# Side-chain preferences of a minibinder against an archaeal VapC toxin

## The starting design

The target was a VapC family toxin of a type II toxin-antitoxin system from a Candidatus Bathyarchaeota archaeon, and the binder was a 93-residue miniprotein. All structures and binding effects were computed rather than measured.

Target sequence: MVVIDASVLLQIPFEEEFTEQARSLVRDVDSIEAPHLLWYEVGNGLIRLYRRKLIDRREAEESLRRLMQIPIRLIEADKIQTLRSALDLQITFYDAAYIDVASKLGTEFYTADNLLYERALKRVKTIHLGII

Starting design: HRGRVSEEEREEIEEQIEVLEELLRAARRIFRRGRRKYRRIKAKLKKLAEEDEGAAEALKELEAYFREVSVAYSRLKSAIFSQADRLDERLAQ

Predicted complex (target, then binder):
């Protein structure tokens, strides 16, 4: 059982710097959990890639379709605890939702985001896809 | 408070975004080329490492090196995306 964020999923379809690690993680773990906002953050990440002309519209749509086939359990984050974590760790409310879910389930949080990795370590066991 | 950007300033901002997007594409291509070469070298070195302690040590160093390269590229991408986003925000004003 692991928690992931959108940065992990966005590694999978495009042969990026941590793609092999992300693909192995998703393939090898028993279950994957995330807060409900996960898919909206994935969608927004695809939009940013499109705006920077790294992918086209068809690639963005196909990637989202394929990523949504990955079985992920969506877990309700506690809003008050999430807010407290965001304030304590100086991260966004959205980022803190992943930490709340990982803390509540007593499981590891995986990310490819450098700043979120550094901040989340103060609260939950966190693994960066690159260098830990 | 910064005032609204002039048409001349808009053109300058748009040119900066184009440069950032060119740098991003170039950095991505360089990284992908390097990763292909890394994978080939790693595969060969893995075979040698089965019977040679020196090759096994070299393999560990190669993997550590490429992890550093991957983290650096990730940070460069983040910096370029952040700057491009800030410039886009200025154009929206």
């Amino acid at each position: 059982m692991v928690v992931i964020d959108a940065s992990v999923l966005l590694q999978i379809p495009f042969e990026e710097e941590f793609t092999e690690q992300a693909r192995s993680l998703v393939r090898d773990v028993d279950s994957i959990e995330a807060p409900h906002l996960l898919w909206y953050e994935v969608g927004n990440g695809l939009i940013r890639l499109y705006r920077r002309k790294l992918i086209d519209r068809r690639e963005a749509e196909e990637s989202l379709r394929r990523l949504m086939q990955i079985p992920i359990r969506l877990i309700e984050a506690d809003k008050i605890q999430t807010l407290r974590s965001a304030l304590d760790l100086q991260i966004t409310f959205y980022d803190a939702a992943y930490i709340d879910v990982a803390s509540k389930l007593g499981t590891e949080f995986y990310t490819a985001d450098n700043l979120l990795y550094e901040r989340a370590l103060k609260r939950v066991k966190t693994i960066h896809l690159g260098i830990i | 408070h910064r005032g609204r950007v002039s048409e001349e300033e808009r053109e300058e901002i748009e040119e900066q975004i184009e440069v950032l997007e060119e740098l991003l594409r170039a950095a991505r291509r360089i990284f992908r080329r390097g990763r292909r070469k890394y994978r080939r070298i790693k595969a060969k070195l893995k075979k040698l490492a089965e019977e040679d302690e020196g090759a096994a040590e070299a393999l560990k160093e190669l993997e550590a090196y490429f992890r550093e390269v991957s983290v650096a590229y990730s940070r460069l991408k983040s910096a370029i995306f952040s700057q491009a986003d800030r410039l886009d925000e200025r154009l929206a004003q």

The binder lay with two helices across an acidic target loop (E15, E16, E17, followed by F18) and a largely basic target patch (R48 to L54). On binder helix 1, R28, R32, R35 and R39 formed salt bridges to the loop and nearby target E20, while E21 paired with target R52 and K53. On helix 2, S74 and K77 engaged the loop, F81 rested against the patch, and D85 and D88 paired with its arginines.

Each round altered the parent sequence, meaning the best design so far. Below, residues belong to the binder unless assigned to the target.

## Helix 1 along the acidic loop and basic patch

Round 1 combined E21→L, R35→I and R39→D, and the modelled interface was much less stable. L21 and I35 kept only nonpolar contact with target R52 and E15, respectively. D39 gave up the salt bridges to target E15 and E20 and placed a negative charge near an acidic surface. Lost charge pairing probably contributed, and the starting design remained the parent.

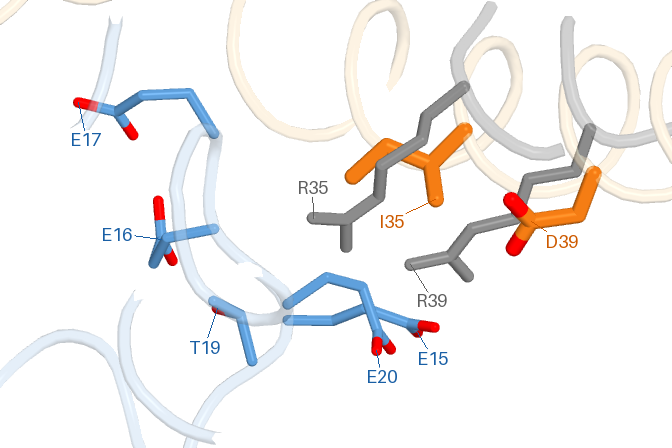
R35→I and R39→D near target E15, E16, E17 and E20, with old side chains in gray, new ones in orange and target residues in blue. Here and below, any dashes link polar atoms that lie close in one sampled model; only those that persist from model to model count as bonds in the text.

In round 2, E21→N, R25→Q and S70→A were predicted to strengthen binding. N21 exchanged salt bridges for hydrogen bonds to target R52 and the backbone of target R51. Q25 bonded to the backbone of target R52, whereas R25 had only grazed the patch. A70 touched target E17 instead of F18. Neutral amides may suit this edge because they can bond to exposed backbone without adding positive charge. All three replacements were carried forward.

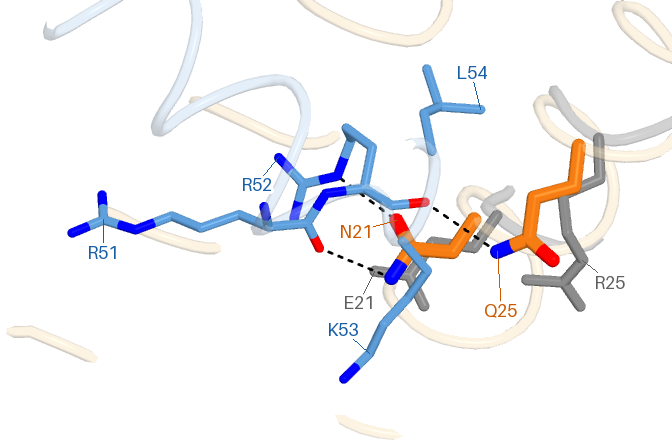
E21→N and R25→Q beside target R51, R52, K53 and L54.

With N21→E, Q25→R and F31→W in round 3, the binder was expected to grip the target more loosely than the parent did. The reversions restored the salt bridges at position 21 but removed the amide hydrogen bonds. W31 added a bond to the backbone of target E15, which F31 could not make. The result was consistent with a benefit from the amides, although W31 may also have carried a cost. The parent was retained.

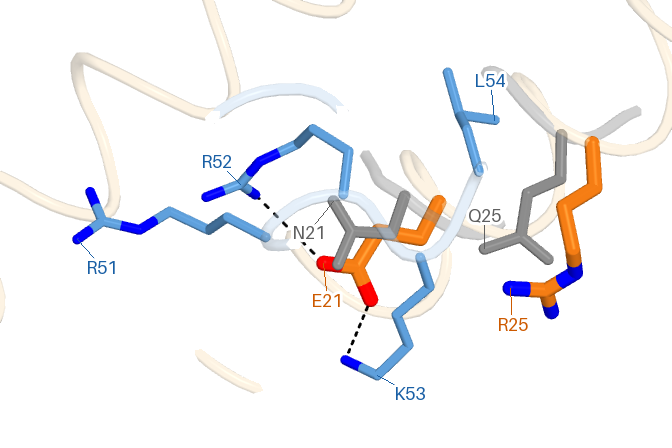
N21→E and Q25→R beside target R51, R52, K53 and L54.

After Q25→I, F31→N and R75→P in round 4, the interface was predicted to be about as stable as before. I25 traded a backbone hydrogen bond for packing against target K53 and L54. N31 largely withdrew from target E17, and position 75 remained marginal, near target N114. Neither Q25 nor F31 appeared essential, and the parent was unchanged.

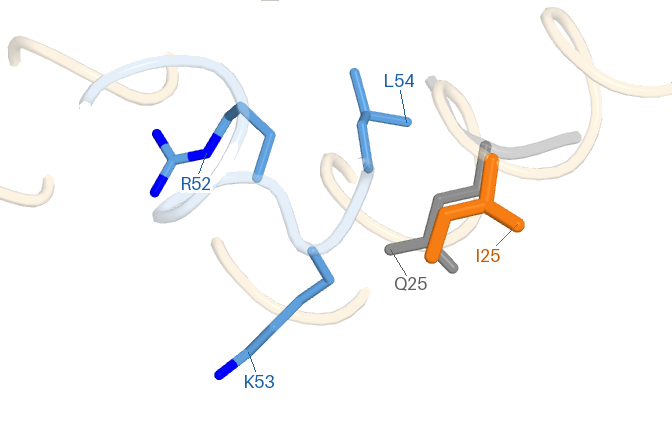
Q25→I next to target R52, K53 and L54.

## Helix 2 at the target's C-terminal end, and neighbouring sites

The prediction for round 5 was that E11→R, L23→K and V71→L strengthened binding. Positions 11 and 23 had no persistent target contact before or after. V71 had none either, but the longer leucine reached target F18 and G130. This nonpolar packing was the most direct explanation, although effects of the added positive charges could not be excluded. The design became the parent sequence.

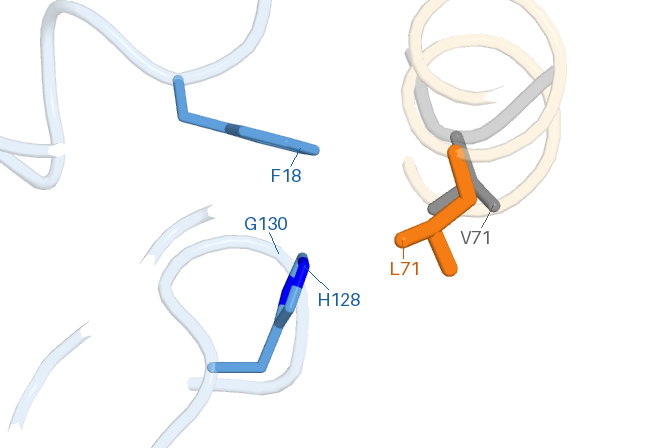
V71→L near target F18, H128 and G130.

Once L24→T, E51→S and Y65→K were made in round 6, the modelled grip was about as tight as the parent's. The smaller T24 lost contact with target R52 but still met target L54, which may have sufficed. Positions 51 and 65 stayed clear of the target. None of these replacements was kept.

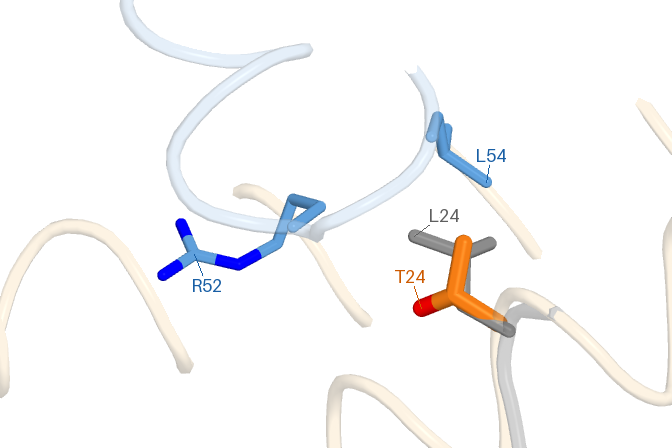
L24→T beside target R52 and L54.

Round 7 introduced R39→M, R67→Q and S82→N, leaving the computed stability of the interface about the same. M39 lay against target E20 in place of salt bridges to target E15 and E20. R67 had bonded to the backbone of target G130 and I131, and Q67 kept only the G130 bond. N82 came just within reach of target R48. Both arginines thus seemed dispensable, and the parent stood.

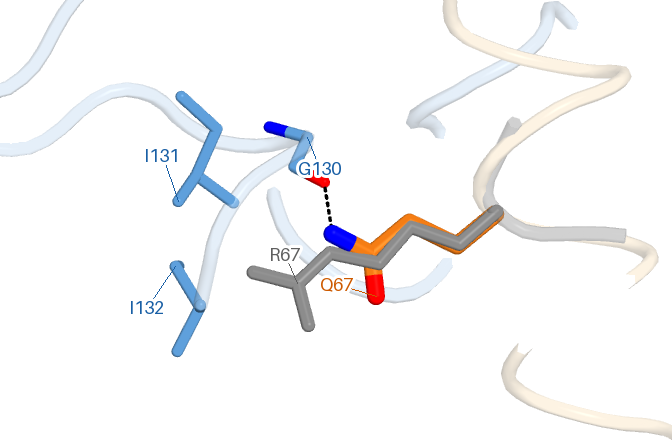
R67→Q near target G130, I131 and I132.

## Around target R52 and F18

In round 8, F31→Y, A84→V and D88→N were expected to weaken binding greatly. Y31 added a bond to the backbone of target E17. N88 bonded to the backbone of target R51 but lost the salt bridge to target R52. V84 put more bulk against that arginine, and N21 lost its contacts there. Crowding, the missing charge or both may have disturbed this site. The parent was kept.

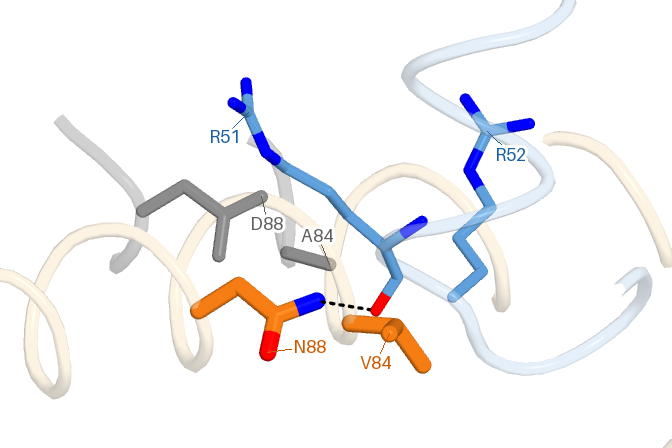
D88→N and A84→V beside target R51 and R52.

With N21→Y, R35→N and L71→H in round 9, the predicted grip was far looser than the parent's. Y21 touched target R52 without the asparagine's hydrogen bonds, and Q25 lost its backbone bond too. N35 no longer reached target E15 or E16. H71 preserved the leucine's packing and added a bond to target G130, so the losses on helix 1 were the likelier cause. The variant was discarded.

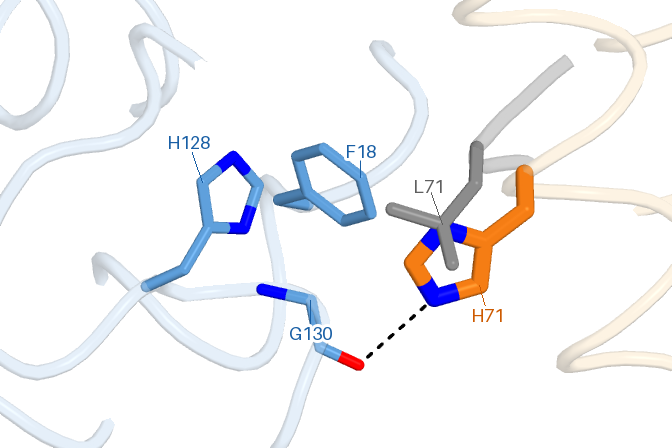
L71→H near target F18, H128 and G130.

After N21→W, L71→Q and Y73→H in round 10, the modelled interface was much less stable. W21 lay against target R52 without hydrogen bonding, while Q25 and R28 lost their backbone bonds, suggesting that a large ring displaced its neighbours. Q71 bonded to target G130 but left target F18. H73 stayed against target E17, as the tyrosine had. The parent did not change.

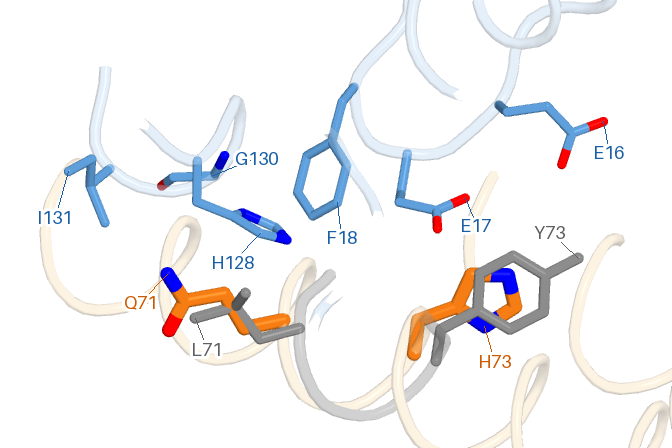
L71→Q and Y73→H among target E16, E17, F18, G130 and I131.

## Both helices at the acidic loop and its flanks

Round 11 made R28→Y, R32→F and K77→T, which were predicted to weaken binding. R28 had linked target E16 to target L54, and K77 had paired with target E16 and E17, but their replacements only brushed the loop. F32 exchanged a bond to the backbone of target E15 for packing. Removing positive charge from this acidic surface was the probable cost, and the parent was retained.

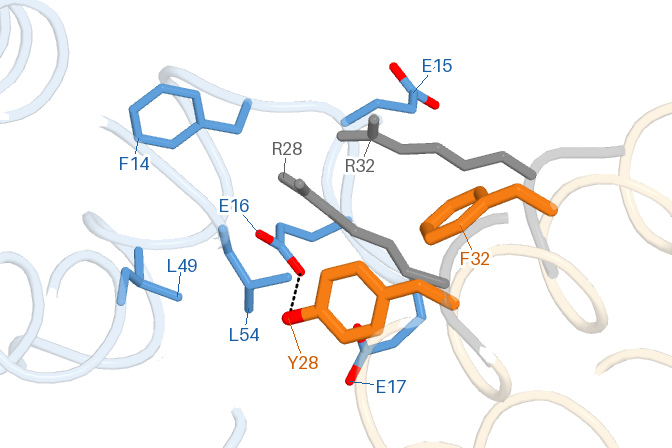
R32→F and R28→Y near target E15, E16, E17 and L54.

Given N21→Y, R28→L and L71→D in round 12, the binder was expected to hold the target far more loosely. No reliable bound arrangement emerged, so new contacts could not explain the result. The replaced residues had engaged the target at R51 and R52, at E16 and L54, and at F18 and G130, so several sites may have been compromised at once. The variant was dropped.

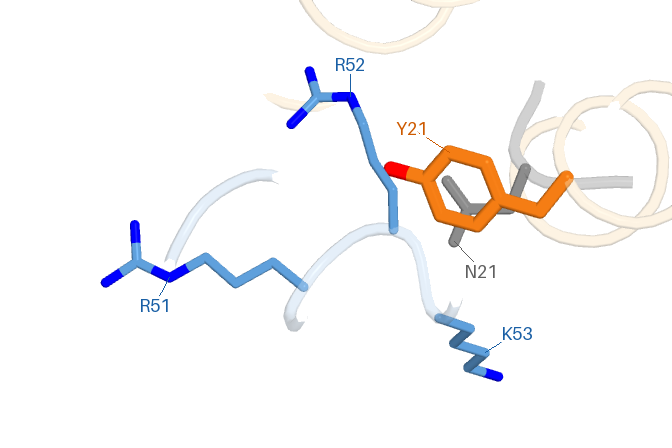
N21→Y near target R51, R52 and K53.

Following L24→M, Y73→I and S74→V in round 13, the computed interface was less stable. All three kept their packing partners, but valine could not supply the serine's hydrogen bond to target E17. Contacts also disappeared between Q25 and target R52, L71 and target G130, and F81 and target L54. The branched side chains may have shifted helix 2. The parent stayed in place.

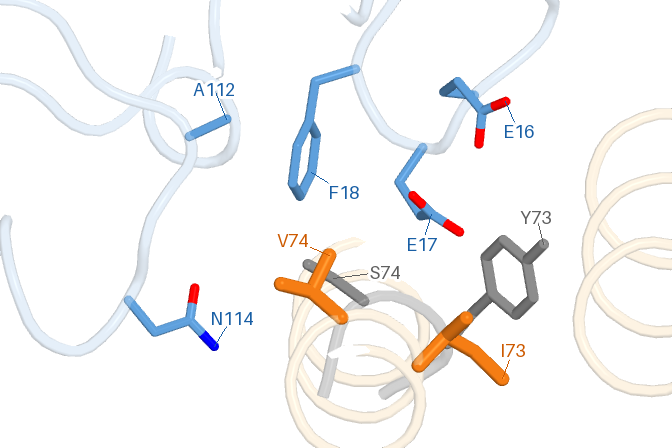
S74→V and Y73→I beside target E16, E17 and F18.

The prediction for round 14 was that R67→M, S74→R and A84→D weakened binding sharply. M67 exchanged backbone bonds for packing on target F18 and G130. R74 formed a salt bridge with target E17 and reached target A112, and D84 paired with target R52. N21, however, lost its hydrogen bonds. Despite their complementary charges, the larger residues at 74 and 84 may have crowded the interface. The parent was kept.

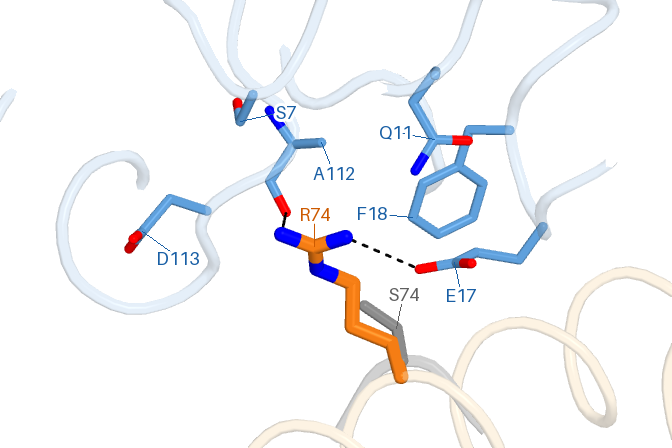
S74→R near target Q11, E17, F18 and A112.

With L24→E, F31→Y and R67→A in round 15, the expected grip was about equal to the parent's, which was retained. E24 and A67 nearly lost touch with target L54 and G130, respectively, while Y31 stayed on target E17. New packing from Q25, L71 and F81 may have compensated. Tolerance of Y31 here pointed to positions 84 and 88 as the likelier source of the round 8 result.

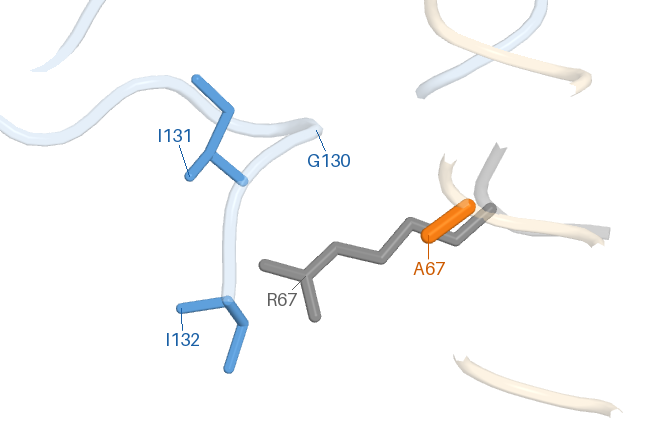
R67→A near target G130, I131 and I132.

After R28→L, F31→K and R75→T in round 16, the interface was predicted to be less stable. L28 lost the salt bridge to target E16 and the backbone bond to target L54, and L71 came away from target F18 and G130. New hydrogen bonds from K31 to the backbone of target E15 and from T75 to target N114 apparently did not compensate. As in round 11, the loss of R28 was a plausible cause, and the parent stood.

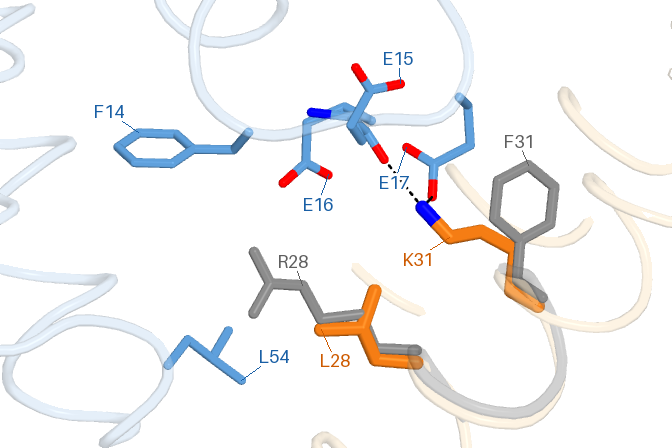
F31→K and R28→L near target E15, E16, E17 and L54.

In round 17, L24→H, R35→M and S74→Y were expected to weaken binding greatly. H24 kept only target L54, and M35 gave up the arginine's polar bonds to target E15 and E16. Y74 extended to target N114 but lost the hydrogen bond to target E17, and the bonds from N21 disappeared again. Lost charge at 35 and added bulk at 74 could each have contributed. The variant was not kept.

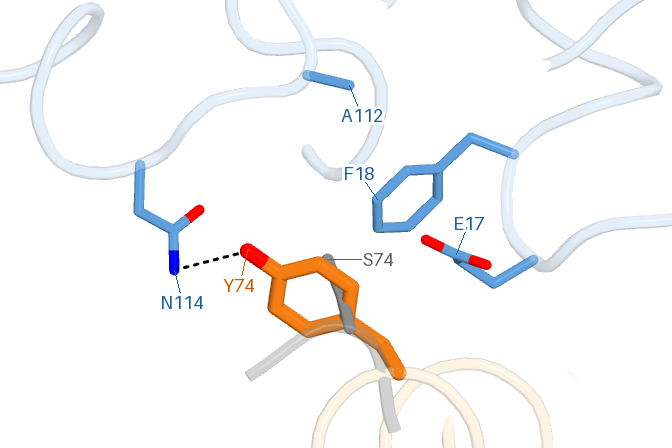
S74→Y among target E17, F18, A112 and N114.

## The interface as a whole

The best design was that of round 5, carrying E11→R, E21→N, L23→K, R25→Q, S70→A and V71→L. Its interface was confidently modelled, and it was predicted to bind far better than the starting design.

Final design: HRGRVSEEERREIEEQIEVLNEKLQAARRIFRRGRRKYRRIKAKLKKLAEEDEGAAEALKELEAYFREVALAYSRLKSAIFSQADRLDERLAQ

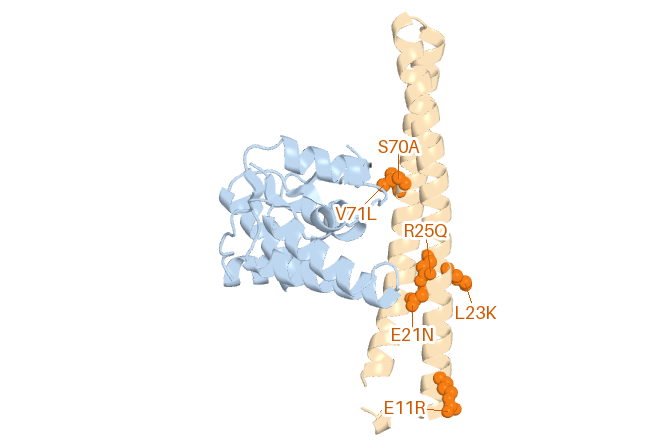
The final complex, with the target in pale blue, the binder in pale orange and side chains that differ from the start as orange spheres.

Because replacements came in groups, preferences at single positions remained inferences. At the target's acidic loop, the predictions favored long, positive side chains that also bond to backbone, especially R28 and R35, supported by K77. The small, polar S74 suited target E17, and every variant with a larger residue there fared worse.

Around target R52, the predictions favored a compact amide at 21, alanine at 84 and an acid at 88. F81 and D85 also held the basic patch, although neither was varied. Leucine at 71 was favored for nonpolar contact with target F18 and G130. Positions 24, 25, 31, 39 and 67 accepted some quite different residues.

The changes to avoid, according to the predictions, were aromatic rings at 21, removal of the arginines at 28 and 35, and added bulk at 74 or 84, even where that bulk brought a new salt bridge.